Designing a nanobody against a ChrR-like cupin

The target is a ChrR-like cupin domain-containing protein from Myxococcia: MATYTSDKSYTAQTEDMPWACAPTAGISFKSLRFDPLTGAGAVLIHMTPNSVYPRHIAHGGMDLLVVDGSVTYIGSLVGRGGFIHVPPGTEHEPTSASGCVLYATFAGKVENLHNLWSPRAPAAG

The starting binder is a nanobody: QVQLQESGGGLVQAGGSLRLSCAASGRTSSIEAMGWFRQAPGTEREFVAAINRRFGVTYYADSVKGRFTISIDKAKNTVYLQMNSLKPEDTAVYYCAALGQEWVFDREWYWGQGTQVTVSS

Predicted complex (target, then binder):
């Protein structure tokens, strides 16, 4: 069992953080918190207009808040201030026609279902 | 890719101190955290300590909390492990580790070659 945790509080002005580009076109992110032993964390995600976040599974579930723009999740259009709860083990592939910024928090590992991982090329799964 | 170079291991008497260093090179902009794991013969590699590069948040295994201190020099991408009050049970190969964030949710550990720490009674 994980036997560590930092208790240090911190703050961040996210506008002062650079966006990191994901390998998938149209996706960038800012990591706000990540527990290296459990995989739990929090992230801002920027999706450009007409982008799709590749299908994935949130093993610890995921909550999302739409910070800006809108996102389509399982046929529902969710705009600024909108909330999405993703139960543990759920596959999802959100899309954004308008572009958006999402705040996401997750309680465990998030697994990509397409082999989009790799700084060299998508690795065969 | 990320390359890690460790230094500072050696032989020390129980109650003594050692300081380990690890410098990262290569694609260091993806590094979210750096830290240390250790492995004694006949055991699995175990977590020792880590530090988040951006926010400075530290993590310690319970077995070393209060005795070991991790720190980072972000400009040099170098992590340090100050090991005080060393015990024979701390004897192990110590591996520097870097946690690279290559994708929004997933990370990959990169490993150094290891440095031996031996604590004699």

The nanobody's CDR3 lies against a largely hydrophobic patch formed by target F29, V43, I45, Y53, M62, F106 and V110. Its CDR2 and framework meet the target's N-terminal stretch, while CDR1 reaches target S31 and F34. All structures and binding effects here are computed, and only experiments could confirm them.

Residues are numbered sequentially along each chain, not by an antibody scheme. Each mutant is compared with the parent sequence, meaning the best design up to that point.

1. Are Y59R and L99N together likely to strengthen binding? Prediction: no, they probably weaken it greatly. In the parent, CDR2's Y59 rests on target Y4, S6 and P36 and hydrogen-bonds to the backbone of F34, while CDR3's L99 covers target F34 and P36. The mutant has no reliable bound pose. Polar side chains probably suit this ring-rich surface poorly, though either swap could be responsible.

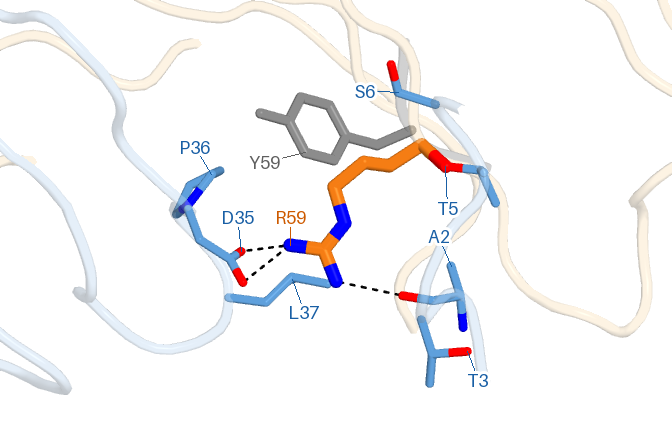
Y59R near target T5, S6, P36 and L37, with the old side chain gray, the new one orange and target residues blue. These views use one predicted model apiece and draw its polar contacts as dashes; only those that persist from model to model count as bonds in the text.

2. Any binding benefit from D106E in CDR3? Prediction: yes, a benefit. The aspartate lies against target W117, whereas the glutamate meets target N112 and hydrogen-bonds to its backbone, plausibly thanks to its extra carbon of reach. Elsewhere, binder Y60 gains a backbone hydrogen bond with target T5, and binder W103 leaves target Y53. D106E joins the parent sequence.

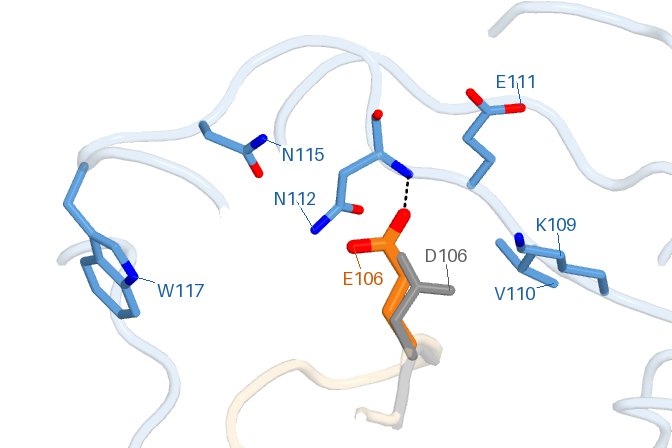
D106E beside target V110, E111, N112 and W117.

3. Does pairing R54I with R107L tend to improve or spoil binding? Prediction: it tends to spoil it badly. CDR2's R54 touches target M17, and CDR3's R107 hydrogen-bonds to target S31 while lying against F34. The mutant cannot be placed on the target with confidence. Leucine has no way to make that side-chain hydrogen bond, which may matter, but the two swaps can't be separated here.

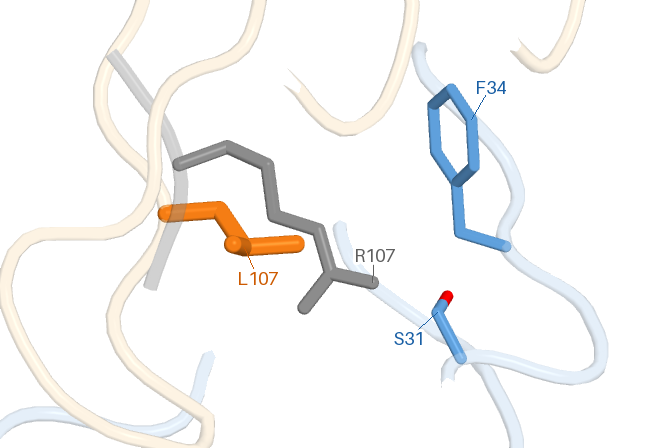
R107L beside target S31 and F34.

4. True or false: with Y59N and W109V, the binder holds the target less well than the parent does. Prediction: true, far less well. Binder Y59 sits against target Y4 and S6, and CDR3's W109 covers target P36. No dependable pose emerges once both are replaced. Aromatic rings offer broad faces to tyrosine and proline, and the smaller replacements probably leave too little surface.

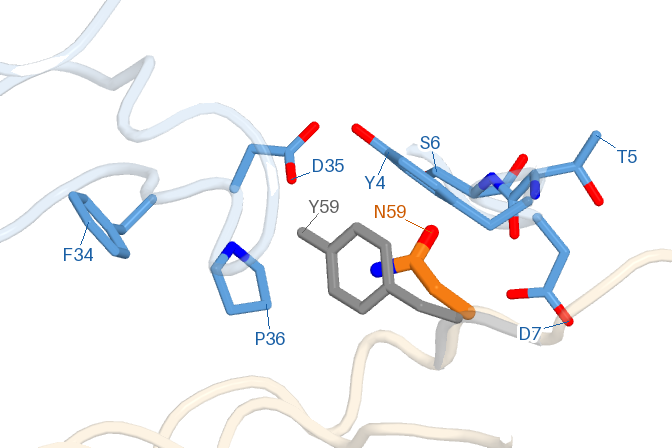
Y59N laid onto the earlier design's pose, near target Y4, S6, F34 and P36.

5. Could R54Q with E102L give the binder a tighter hold? Prediction: yes, a tighter hold. Binder Q54 gives up the arginine's contact with target M17. In CDR3, E102 only grazes target C21, A22, P23 and F29, and L102 just brushes P23. Binder W103 also regains target Y53. Removing a charge beside nonpolar residues may help, but neither swap is tested alone. Both are carried forward.

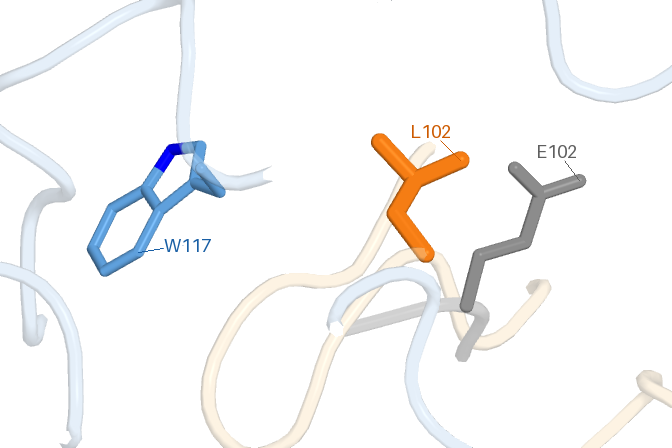
E102L with target W117.

6. Would W103G with E106D be a gain or a loss for binding? Prediction: a gain. That is surprising, because CDR3's W103 touches target A22, P23, T24, Y53, P54, N112 and W117, with hydrogen bonds to Y53 and N112. Glycine merely skims target P23 and F29. Binder position 106, aspartate once more, still hydrogen-bonds to target N112 but no longer to its backbone. The contacts don't explain the result, though glycine might let the loop settle with less strain. Both swaps enter the parent sequence, undoing D106E.

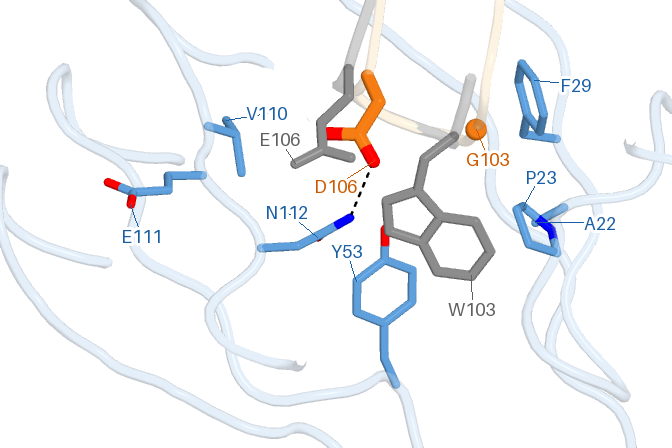
W103G and E106D among target A22, P23, F29, Y53 and N112.

7. Is A33T in CDR1 likely to strengthen binding? Prediction: yes, likely. The alanine has no lasting contact with the target, while threonine reaches target P36, a residue that binder Y59, L99 and W109 also gather around. The slightly larger side chain probably fills a gap, outweighing the loss of a hydrogen bond from the backbone of binder T58 to target D7. A33T is kept.

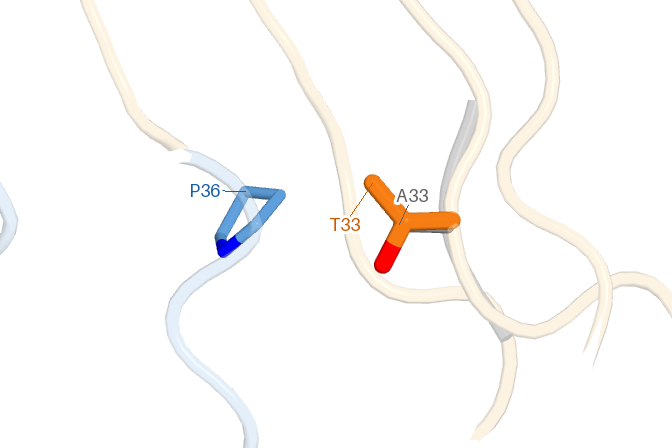
A33T beside target P36.

8. Any binding benefit from Q101V in CDR3? Prediction: none, it's a serious liability. Both side chains lie against target F29, but in the mutant, binder V104 loses target V43. Binder Y59 gains a hydrogen bond to the backbone of target F34, and binder F105 picks up target H56. These mixed changes hardly account for so large an effect. Valine, which branches close to the backbone, may disturb the loop's shape.

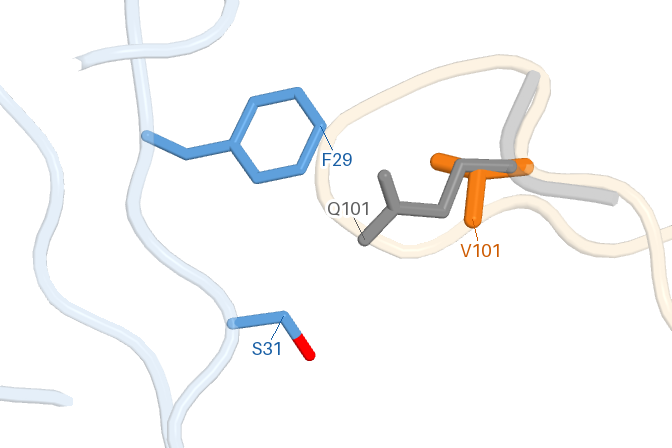
Q101V beside target F29 and S31.

9. Does L102F tend to improve or spoil binding? Prediction: it tends to spoil it, by a wide margin. Phenylalanine presses on target P23, which leucine only brushes, but binder F105 loses target F106. New contacts from binder F47 to target A2 and from binder Y59 to the backbone of target F34 don't appear to compensate. A ring at the edge of the site may nudge CDR3 out of its best fit.

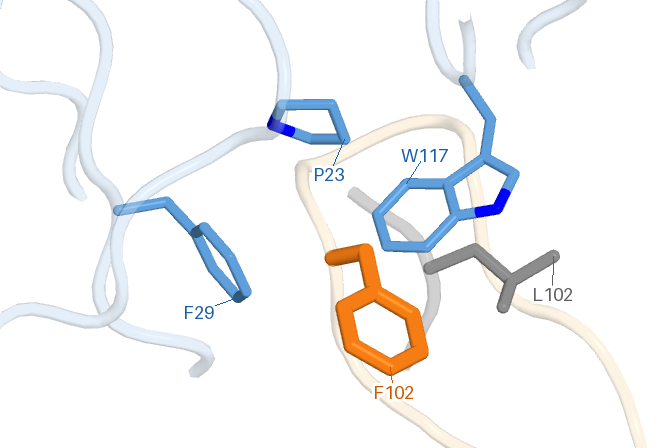
L102F near target P23, F29 and W117.

10. True or false: with G103V, the binder falls short of the parent. Prediction: true, it binds much less well. Valine makes fuller contact with target P23 than glycine does, and binder T58 recovers its backbone hydrogen bond to target D7. However, binder D106 loses its bond to target N112. As with the earlier tryptophan, more contact here doesn't bring better predicted binding, perhaps because bulk restricts the loop.

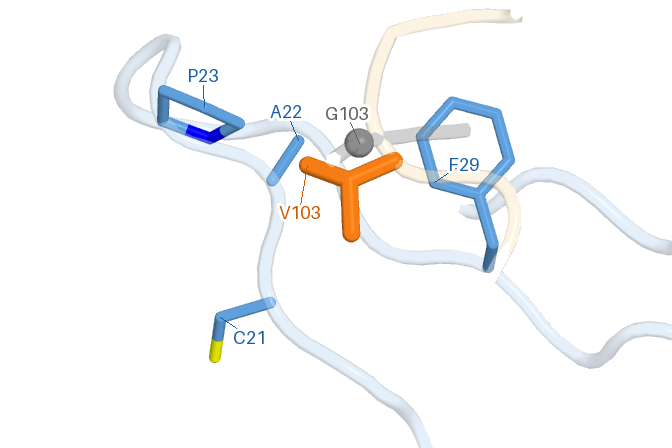
G103V near target C21, A22, P23 and F29.

11. Could R107I give the binder a tighter hold? Prediction: no, a much looser one. The arginine's hydrogen bond to target S31 and its contact with F34 both vanish, and isoleucine lands on target W117 as the pose shifts. Despite some new contacts, binder E32, T33 and Y60 lose their links to target F34, P36 and T5, respectively. This single swap suggests that arginine helps position the whole binder, and makes R107L a plausible culprit in mutant 3.

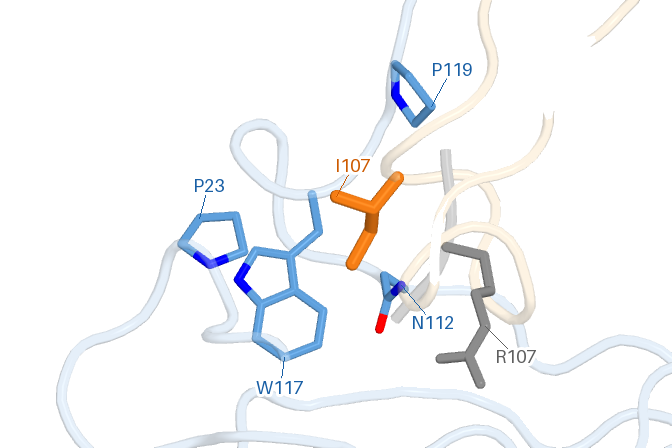
R107I with the old binder laid onto the new pose, near target P23, N112, W117 and P119.

12. Would E32S with F105M be a gain or a loss? Prediction: a large loss. CDR1's E32 hydrogen-bonds to target S31 and lies against F34, while the shorter serine makes no consistent contact. In CDR3, methionine keeps target F106 and V110 and adds F29, but gives up Y53 and M62. The binder shifts, and its T33 and L99 come off target P36. Either the lost polar reach or the lost ring could be to blame.

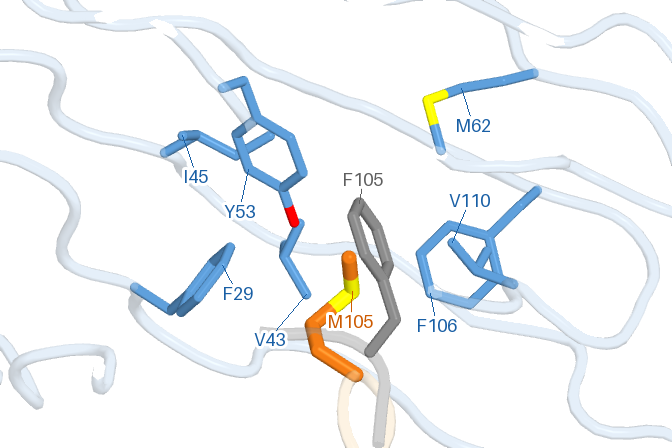
F105M among target F29, Y53, M62, F106 and V110.

13. Is V104I in CDR3 likely to strengthen binding? Prediction: no, it probably weakens it sharply. Valine nestles among target F29, V43, I45 and Y53, and isoleucine retains only V43. The pose moves, breaking the links from binder Y60, L99 and D106 to target T5, P36 and N112, respectively. The pocket seems too snug for even one more carbon.

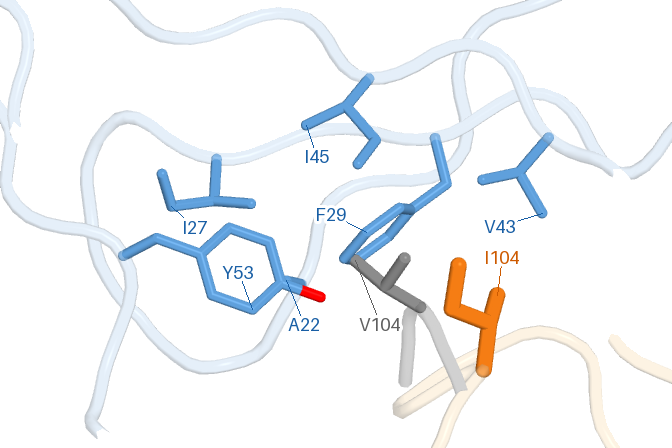
V104I among target F29, V43, I45 and Y53.

14. Any binding benefit from G103S? Prediction: no benefit, no harm. Serine rests on target P23, which glycine only skims, and the other contacts hold. Set beside the valine result, this suggests there is room for a small, unbranched side chain. The parent sequence keeps glycine.

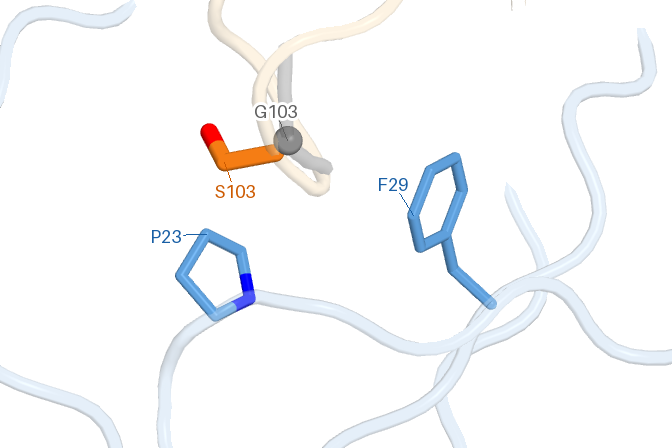
G103S beside target P23 and F29.

15. Does F55Y with Q101W tend to improve or spoil binding? Prediction: it tends to spoil it. CDR2's F55 sits among target Y10, A12, M17 and L32. Tyrosine keeps the backbone hydrogen bond to target K8 and adds a bond to the backbone of S31, but loses M17. Binder W101 stays on target F29 and also reaches A20. Burying a hydroxyl or crowding CDR3 could each outweigh the new contacts, and the parent stands.

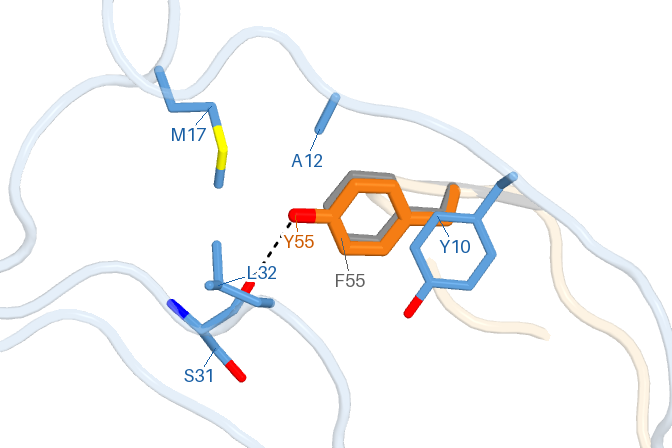
F55Y among target Y10, A12, M17, S31 and L32.

The best design overall is mutant 7, which differs from the start by A33T, R54Q, E102L and W103G. It has a confidently modelled interface and is predicted to bind far better than the starting nanobody.

Its sequence is: QVQLQESGGGLVQAGGSLRLSCAASGRTSSIETMGWFRQAPGTEREFVAAINRQFGVTYYADSVKGRFTISIDKAKNTVYLQMNSLKPEDTAVYYCAALGQLGVFDREWYWGQGTQVTVSS

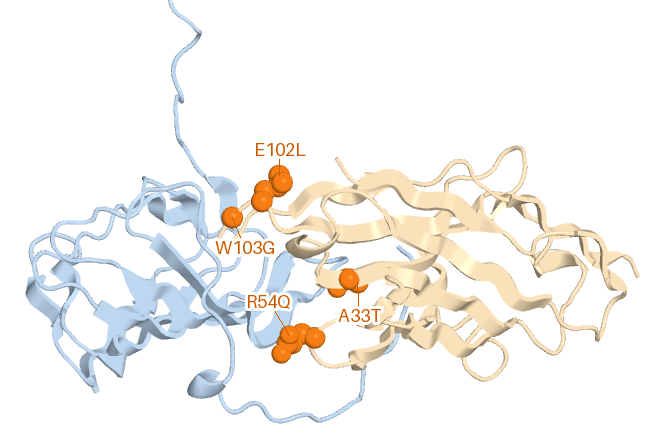
The final complex, with the target pale blue, the binder pale orange and the side chains that differ from the start as orange spheres.

So what does this target want? The predictions favor a closely fitted hydrophobic CDR3 tip, with valine at binder 104 among target F29, V43, I45 and Y53. They also favor a long, hydrogen-bonding arginine at binder 107 for target S31 and F34, glutamine over valine at 101, and threonine at 33 against target P36. Binder 106 reaches target N112 as either aspartate or glutamate.

Paired swaps give less certain support for keeping binder F55, Y59, L99, F105 and W109 on their largely nonpolar patches, and E32 on target S31. Near target P23, the predictions favor restraint, with leucine at binder 102 and glycine or serine at 103. The changes to avoid are a phenylalanine at 102, bulk at 103, extra length at 104 and a nonpolar replacement at 107.